Biochemist: Let's begin with the two chains. The target is a DNA-binding helix-turn-helix protein from Eubacteriales, possibly just one domain of it.
Target sequence: MGVKNRLKEIRMREFMKNSSEFANFIGISLSTYSQIESNKQQGNIETILKISTALNRKVEDIWYLED
The binder is a nanobody of 118 residues, numbered straight along the chain shown.
Starting binder sequence: QVQLVESGGGLVQAGGSLRLSCAASGSISSINTMGWYRQAPGKERELVAAIIVGNGRTYYADSVKGRFTISRDNAKNTVYLQMNSLKPEDTAVYYCAASLRASLDRYWGQGTQVTVSS

The two are predicted to dock like this:
Amino acid sequence: MGVKNRLKEIRMREFMKNSSEFANFIGISLSTYSQIESNKQQGNIETILKISTALNRKVEDIWYLED
Amino acid sequence: QVQLVESGGGLVQAGGSLRLSCAASGSISSINTMGWYRQAPGKERELVAAIIVGNGRTYYADSVKGRFTISRDNAKNTVYLQMNSLKPEDTAVYYCAASLRASLDRYWGQGTQVTVSS
Repeated sequence: MGVKNRLKEIRMREFMKNSSEFANFIGISLSTYSQIESNKQQGNIETILKISTALNRKVEDIWYLED
Repeated sequence: QVQLVESGGGLVQAGGSLRLSCAASGSISSINTMGWYRQAPGKERELVAAIIVGNGRTYYADSVKGRFTISRDNAKNTVYLQMNSLKPEDTAVYYCAASLRASLDRYWGQGTQVTVSS
């Protein structure tokens, strides 16, 4: 069971922006965003809430558990 | 569940302006994001502009920044694209799209043709 996210799908399909532009839109560093999008880290709760608020989507609509 | 109807397309001279409208109906309370995409013949569909309904945040393709403005009339559930300083390369079919809050599935309108003559 692991955490997965829909950030790449949201970025590519809804916004069609590269990672740098999308991180800027969200308001976090490119380095942090890239690691979270690729699942290299999950981000702390403050960062997760910043992303959720910027996209106006619930945390559980972006992140989910998958077996 | 969501129906989108575009209007406002047409023929315009380079340097001119058009305003596109997209009226949403059906399960509109479920919409998170609305936006405009365009597709020229032989090219892939590309994002033009989008607005997040709940917080009003907007974003634009680099090619249209400073020329196009997306806005929303909350009372009419209608999104507008004000297109100024139009160029021949803006010629395309413009599609309205909406994404829901709980899913990322997109709903599309039928499209409206914008033709910019040189």
How does it sit?

Structural biologist: First, a caution: every structure and ranking here is computed, and no assay stands behind any of it. In the model, all three CDRs and some framework residues touch the target. Binder Leu104 lies over the target's Arg6, Glu9 and Ile10, while Ile52 rests against Phe25, Leu55 and Asn56. Around them are polar contacts: binder Asn32 hydrogen-bonds to the backbone of the target's Leu55 and to Asn56, and Ser99 bonds to Glu14. Framework Leu47 covers Phe15 and Met16.

Biochemist: Take leucine in place of Gly54 together with arginine in place of Ser103. Gly54 only grazes the target's Asn56, and Ser103 gives a backbone hydrogen bond to the target's Arg57.

Structural biologist: This design ranks lower than the start, which remains the running best. The model finds no placement it trusts, so the new contacts can't be read. Putting a positive arginine near the target's Arg57 may hurt, but the two mutations came together and can't be separated.

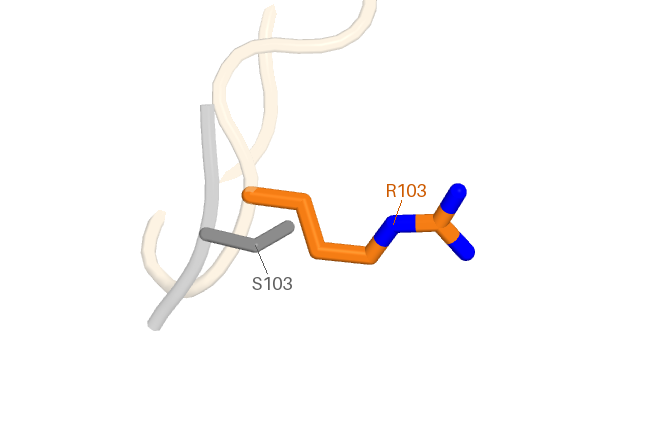
Arginine in place of Ser103, with the old side chain in gray and the new one in orange; no target residue is close enough to be drawn in blue. The close-ups each come from a single predicted structure, whose polar contacts are dashed; the description keeps to bonds found in a majority of the models.

Biochemist: Next, glutamate in place of Ser99 and proline in place of Arg101. Ser99 hydrogen-bonds to the target's Glu14 and rests against it; Arg101 uses its backbone to bond to the target's Arg57.

Structural biologist: The pair is predicted to destabilize the complex, and the start stays in place. Again the modelled position is too uncertain to describe. Glutamate would bring a negative charge towards Glu14, a likely source of repulsion, though proline's share is unknown.

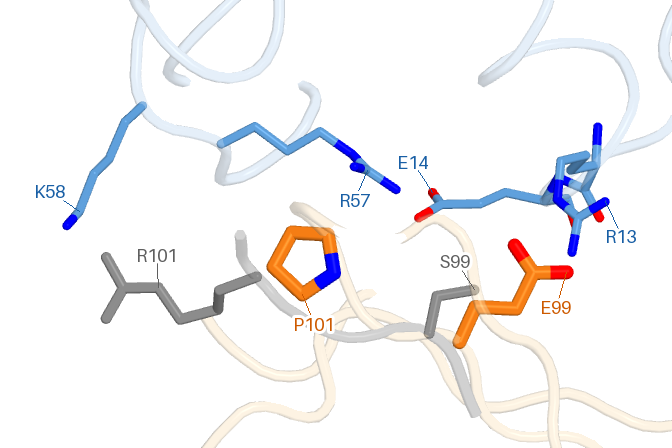
Glutamate in place of Ser99 and proline in place of Arg101, with the target's Arg13, Glu14, Arg57 and Lys58.

Biochemist: What about glutamate in place of Arg57, with phenylalanine in place of Tyr59? Binder Arg57 hydrogen-bonds to the backbone of the target's Phe25 and lies against Phe25 and Ala54. Tyr59 covers Lys17.

Structural biologist: The ranking is about level with the start, so neither mutation is kept. The binder has moved, however. Glu57 now forms a salt bridge with the target's Lys8, and Phe59 rests on Lys8, Glu9 and Met12. Opposite charges probably help hold this new placement, so the result says little about the original one.

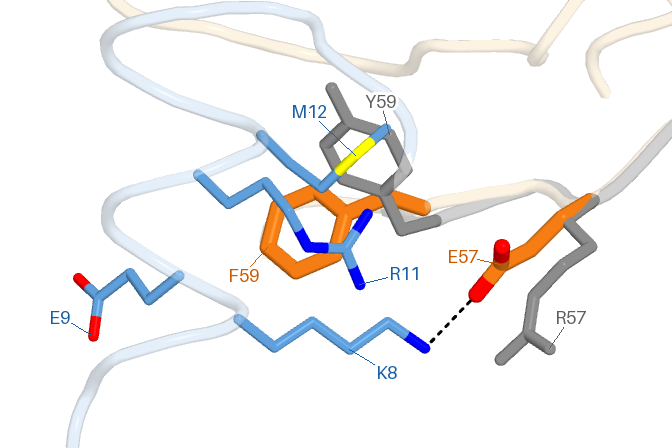
Phenylalanine in place of Tyr59 and glutamate in place of Arg57, with the old binder laid onto the new pose and the target's Lys8, Glu9, Arg11 and Met12.

Biochemist: Now tyrosine in place of Ser99 and lysine in place of Arg106. Ser99 has its contacts with Glu14, and Arg106 hydrogen-bonds to the backbone of the target's Arg13, despite the like charge there.

Structural biologist: This one ranks far lower, and the start is still the running best. No dependable pose emerges. Lysine keeps the positive charge, so the much bulkier tyrosine beside Glu14 is a reasonable suspect, but nothing isolates it.

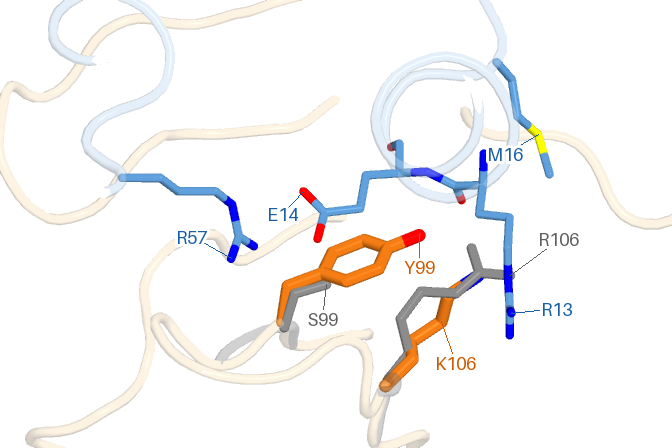
Tyrosine in place of Ser99 and lysine in place of Arg106, laid onto the earlier design's pose, with the target's Arg13, Glu14, Met16 and Arg57.

Biochemist: Consider a single change, asparagine in place of Arg57, the residue that reaches the target's Phe25 and Ala54.

Structural biologist: Little separates this design from the start in the ranking, and the mutation is not carried forward. Asn57 still touches Phe25 and hydrogen-bonds to the backbone of Ala54, while binder Leu47 loses Met16. Asparagine is shorter but also polar, which may be why it can stand in.

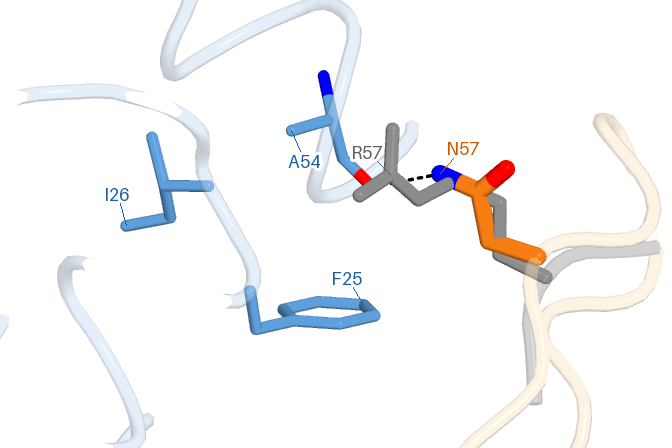
Asparagine in place of Arg57, with the target's Phe25, Ile26 and Ala54.

Biochemist: Then isoleucine in place of Ala50, a CDR2 residue with no steady contact to the target.

Structural biologist: Here the design ranks higher and becomes the running best, so Ile50 is carried forward. It now rests against the target's Phe15. Elsewhere, binder Arg57 gains a bond to the backbone of Ala54, Leu104 reaches the target's Arg57, and Arg106 lies along Glu14; Ser103 loses its backbone bond. The larger greasy side chain probably suits the aromatic Phe15.

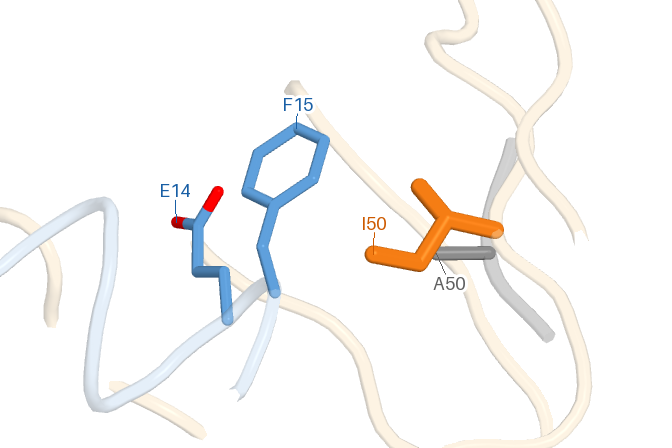
Isoleucine in place of Ala50, with the target's Glu14 and Phe15.

Biochemist: On that background, alanine in place of Gly54, which has only a slight contact with the target's Asn56.

Structural biologist: It ranks lower, and the design with Ile50 alone stays ahead. Ala54 touches Asn56 as lightly as glycine did. Around it, Ser103 regains its backbone bond to the target's Arg57, but Asn32 no longer rests on that arginine, binder Arg57 drops the Ala54 backbone, and Tyr59 leaves Phe15. Those losses may matter, though the mutated residue's own contact doesn't explain the drop.

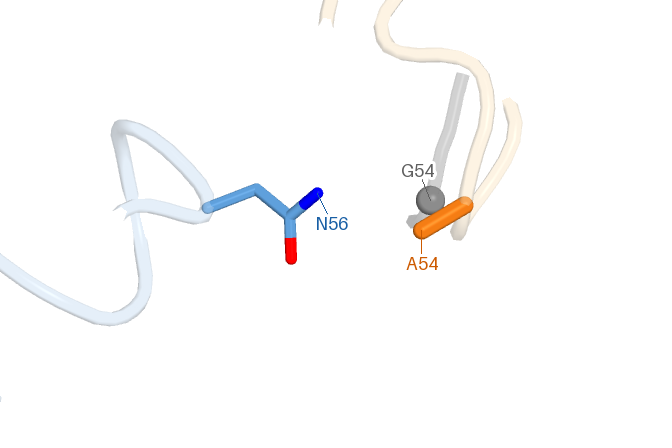
Alanine in place of Gly54, with the target's Asn56.

Biochemist: Turn to CDR3: glutamate in place of Leu104, which covers the target's Arg6, Glu9, Ile10 and Arg57.

Structural biologist: The mutation is predicted to destabilize the complex strongly, and it is dropped. The model offers no reliable position for Glu104. The likely cost is the loss of a greasy side chain over Ile10, with a negative charge brought near Glu9.

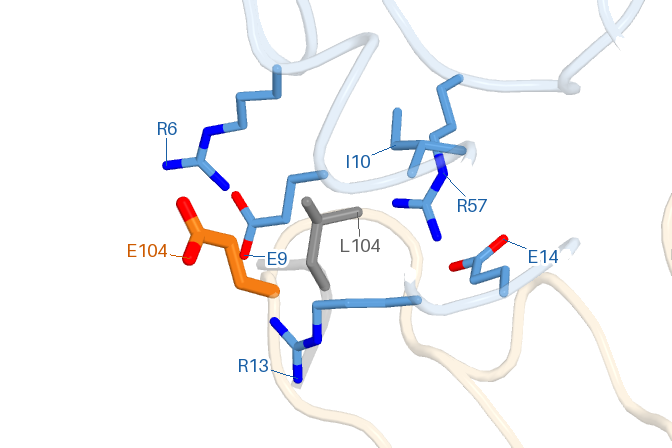
Glutamate in place of Leu104, laid onto the earlier design's pose, with the target's Arg6, Glu9, Ile10, Arg13, Glu14 and Arg57.

Biochemist: Tyrosine in place of Asn32, plus phenylalanine in place of Tyr59. Asn32 bonds to the Leu55 backbone and to Asn56, and rests on the target's Arg57. Tyr59 now touches Phe15, Lys17 and Phe25.

Structural biologist: Far lower than the running best, which is unchanged. With no trustworthy pose, the contacts stay unknown. Tyrosine is much larger than asparagine and may not fit that polar spot, but the second mutation clouds the reading.

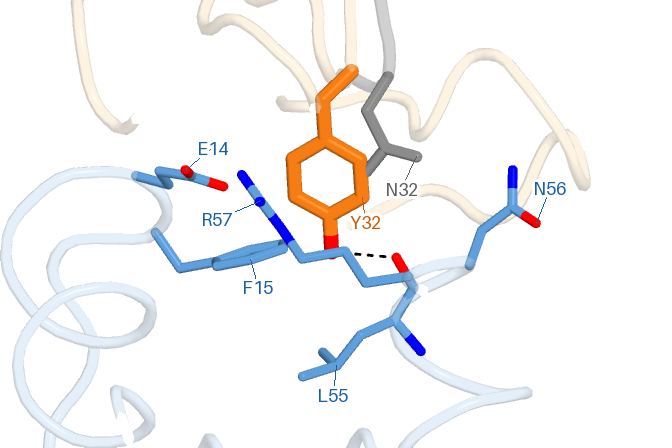
Tyrosine in place of Asn32, with the target's Glu14, Phe15, Leu55, Asn56 and Arg57.

Biochemist: Glycine in place of Arg106, which bonds to the backbone of the target's Arg13 and lies against Arg13 and Glu14.

Structural biologist: That design ranks lower, so Arg106 stays. Gly106 has no steady contact. Ser103 recovers its backbone bond to the target's Arg57, while binder Arg57 loses the Ala54 backbone and Leu104 loses the target's Arg57. Glycine has no side chain to replace what arginine did, though whether that accounts for the whole drop is uncertain.

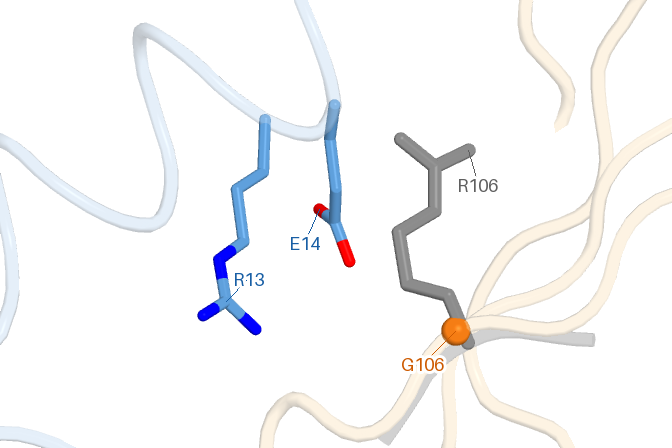
Glycine in place of Arg106, with the target's Arg13 and Glu14.

Biochemist: And glycine in place of Leu104, the residue over Arg6, Glu9, Ile10 and Arg57?

Structural biologist: A large drop in the ranking, and leucine is retained. The pose can't be trusted here either. Glycine carries no charge, so repulsion isn't needed to explain the result; losing the greasy side chain would be enough.

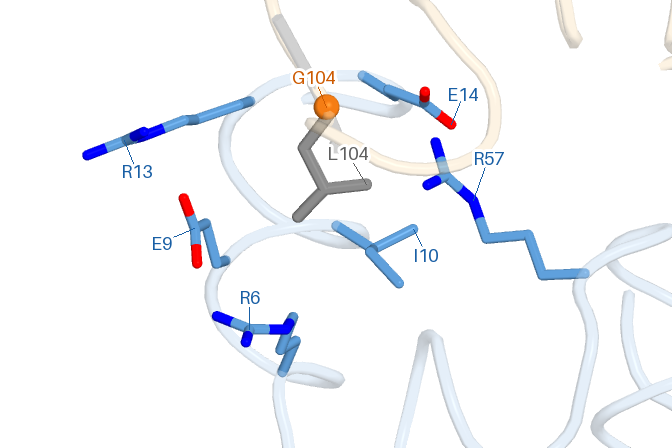
Glycine in place of Leu104, with the target's Arg6, Glu9, Ile10, Arg13, Glu14 and Arg57.

Biochemist: Now alanine in place of Ile50, returning that position to its original residue, with alanine in place of Arg101. Ile50 rests on Phe15; Arg101 contacts the target's Arg57 through its backbone.

Structural biologist: Together they rank lower, and the running best keeps both original side chains. Ala50 has no steady contact, whereas Ala101 preserves the backbone bond. Binder Arg57 also loses the Ala54 backbone, and Leu104 loses the target's Arg57. Losing the greasy contact with Phe15 fits the earlier gain from isoleucine, but a cost from Ala101 can't be excluded.

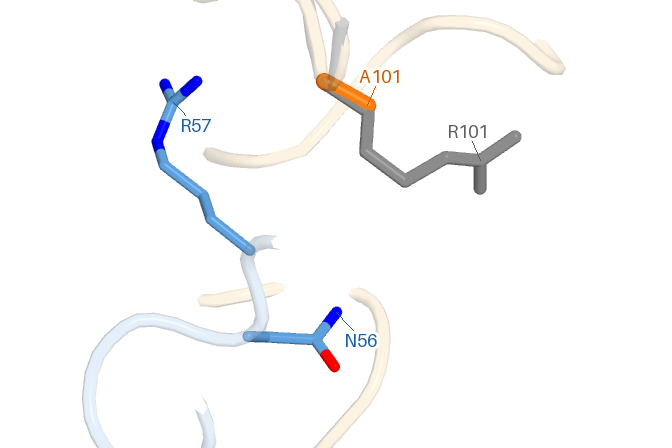
Alanine in place of Arg101, with the target's Asn56 and Arg57.

Biochemist: Phenylalanine in place of Thr58, which brushes the target's Phe25.

Structural biologist: The result is a near tie, and Thr58 is kept. Phe58 touches Phe25 just as lightly. Binder Arg57 loses its bond to the Ala54 backbone, and Arg106 no longer rests on Arg13. The added aromatic bulk seems to find little to press against.

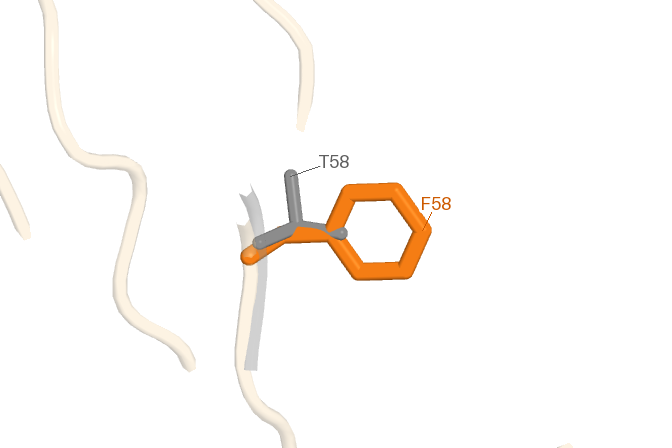
Phenylalanine in place of Thr58, with no target residue close enough to be drawn.

Biochemist: Alanine in place of Gly54 again, this time with alanine in place of Tyr59. Gly54 grazes Asn56, and Tyr59 covers Phe15, Lys17 and Phe25.

Structural biologist: The pair ranks far higher and is the new running best, so Ala54 and Ala59 join Ile50. Ala59 keeps only Phe25, and Ala54 still just grazes Asn56. Tyr60 gains a backbone bond to Lys17, and Ser103 one to the target's Arg57. Against that, Asn32 and Leu104 lose the target's Arg57, and Arg106 loses its packing against Arg13. Ala54 alone ranked lower on this same background, so the gain depends on Ala59, alone or in combination. Removing tyrosine's bulk may ease the fit, but the contacts don't settle it.

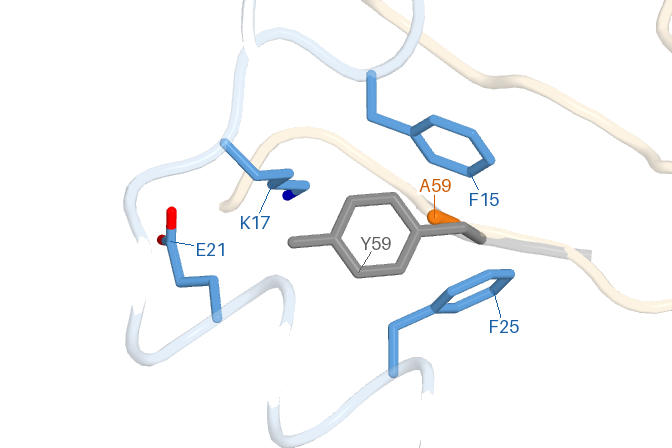
Alanine in place of Tyr59, with the target's Phe15, Lys17, Glu21 and Phe25.

Biochemist: Arginine in place of Thr33 and phenylalanine in place of Ile52. Thr33 hydrogen-bonds to Glu14 and rests on it; Ile52 lies against Phe25, Leu55 and Asn56.

Structural biologist: This design falls far below the running best, which stands. No pose is firm enough to interpret. Arginine's charge might seem welcome beside Glu14, yet both new side chains are larger, and crowding is a plausible cause. Neither can be blamed alone.

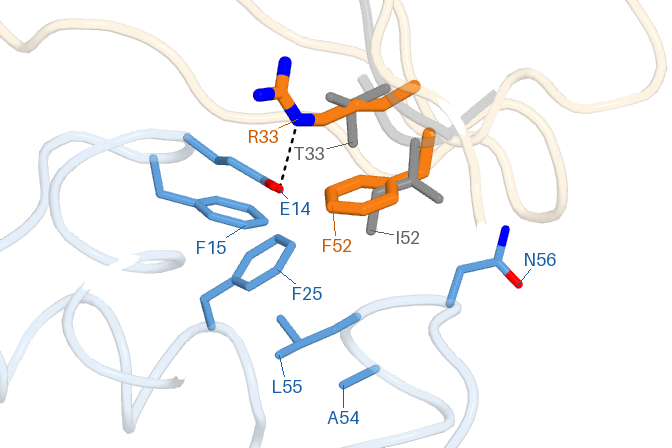
Phenylalanine in place of Ile52 and arginine in place of Thr33, with the target's Glu14, Phe15, Phe25, Ala54, Leu55 and Asn56.

Biochemist: Threonine in place of Arg106, which still bonds to the backbone of Arg13.

Structural biologist: It ranks about the same, and arginine is left in place. Thr106 has no steady contact, Ala59 gains Phe15, and Leu104 loses Arg6. So on this background the arginine's contact looks dispensable, perhaps because its like charge near Arg13 offsets the hydrogen bond.

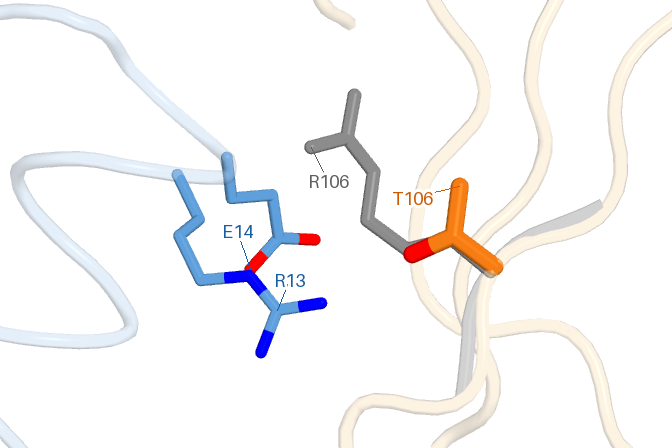
Threonine in place of Arg106, with the target's Arg13 and Glu14.

Biochemist: Leucine in place of Asn55. In the starting design, Asn55 bonded to the backbone of Thr53 and Ala54; in the running best it only skims Thr53 and Asn56.

Structural biologist: The mutation is predicted to stabilize the complex. It ranks higher, becomes the running best, and is carried forward. Leu55 now rests against the target's Asn56. A larger, greasier side chain probably makes fuller contact there than asparagine had.

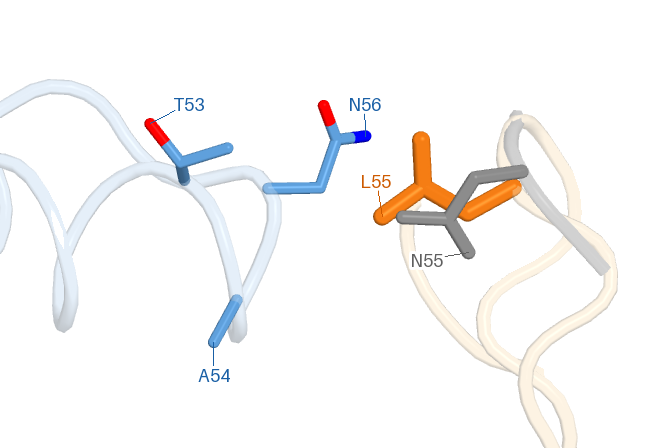
Leucine in place of Asn55, with the target's Thr53, Ala54 and Asn56.

Biochemist: Lysine in place of Ile52, which now touches Phe15, Phe25, Leu55 and Asn56.

Structural biologist: A severe predicted loss, so isoleucine remains. The model can't place the variant with confidence. A positive charge is likely to be poorly suited to a site lined by Phe15, Phe25 and Leu55.

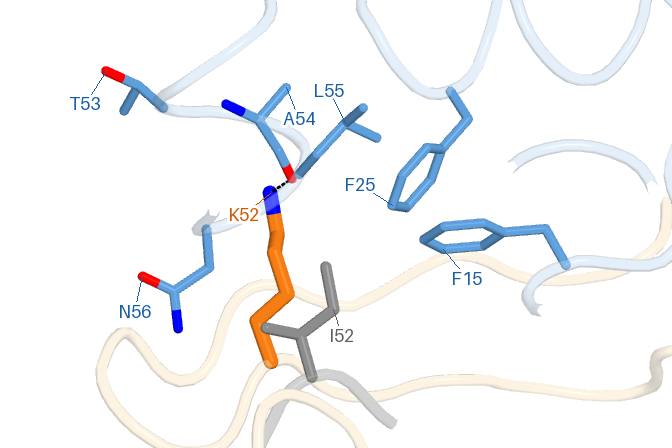
Lysine in place of Ile52, with the target's Phe15, Phe25, Thr53, Ala54, Leu55 and Asn56.

Biochemist: And aspartate in place of Ser99, the residue bonded to Glu14?

Structural biologist: It ranks lower, and serine stays. Asp99 still touches Glu14, but now as one negative charge beside another, which probably repels. Leu104 gains a backbone bond to Arg13 but loses Ile10, Ile52 loses Phe15, and Ser103 loses its backbone bond; Ala59 gains Phe15.

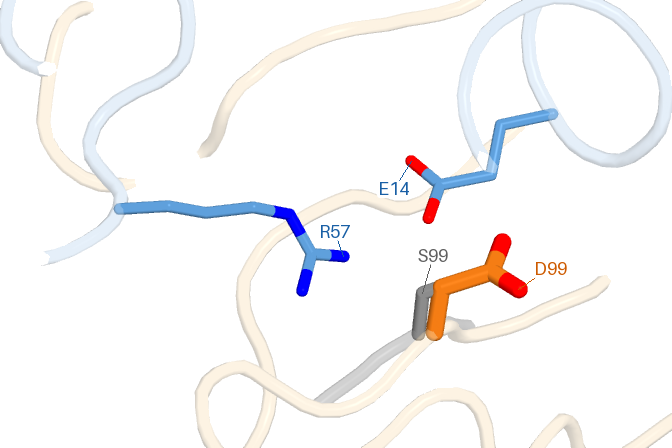
Aspartate in place of Ser99, with the target's Glu14 and Arg57.

Biochemist: So which design finishes on top?

Structural biologist: The one with Ile50, Ala54, Leu55 and Ala59, which ranks far higher than the start and has a confident predicted interface.
Final binder sequence: QVQLVESGGGLVQAGGSLRLSCAASGSISSINTMGWYRQAPGKERELVAIIIVALGRTAYADSVKGRFTISRDNAKNTVYLQMNSLKPEDTAVYYCAASLRASLDRYWGQGTQVTVSS

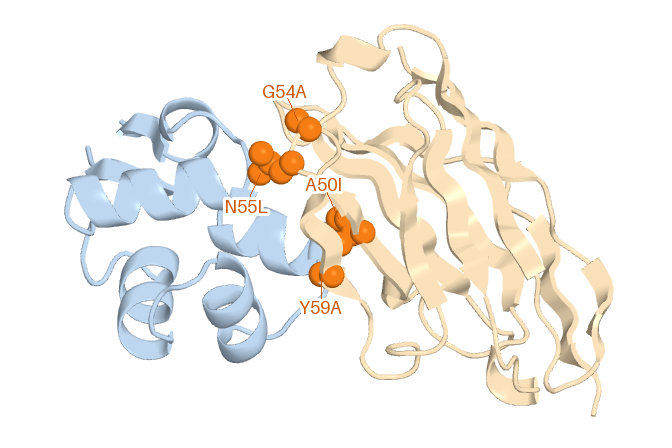
The whole final complex, with the target in pale blue, the binder in pale orange, and the side chains that differ from the start as orange spheres.

Biochemist: What does this target want from a binder?

Structural biologist: The predictions favor greasy side chains at the core. Leu104 should stay over Ile10, since both glutamate and glycine rank far lower there. Ile52 suits Phe15, Phe25 and Leu55; lysine alone is costly, and phenylalanine fared badly alongside Arg33. Isoleucine at 50 and leucine at 55 each helped on their own.

Beside Glu14, the predictions favor a small, neutral, polar residue such as Ser99. Aspartate alone ranks lower, and glutamate and tyrosine did poorly in pairs. Asn32 is worth keeping for its polar contacts, though its only replacement was tested with another mutation.

Position 59 seems to prefer small alanine over tyrosine, at least with Ala54, which did not help alone. Other positions are more forgiving: asparagine can replace Arg57, phenylalanine at 58 changes little, and Arg106 tolerates threonine in the later background, though glycine ranked lower earlier. At 101 and 103 the contact comes from the backbone, so the side chain matters less directly, but proline at 101 and arginine at 103 both appeared in lower-ranking pairs. Above all, avoid putting charge into the greasy core or a negative charge against Glu14.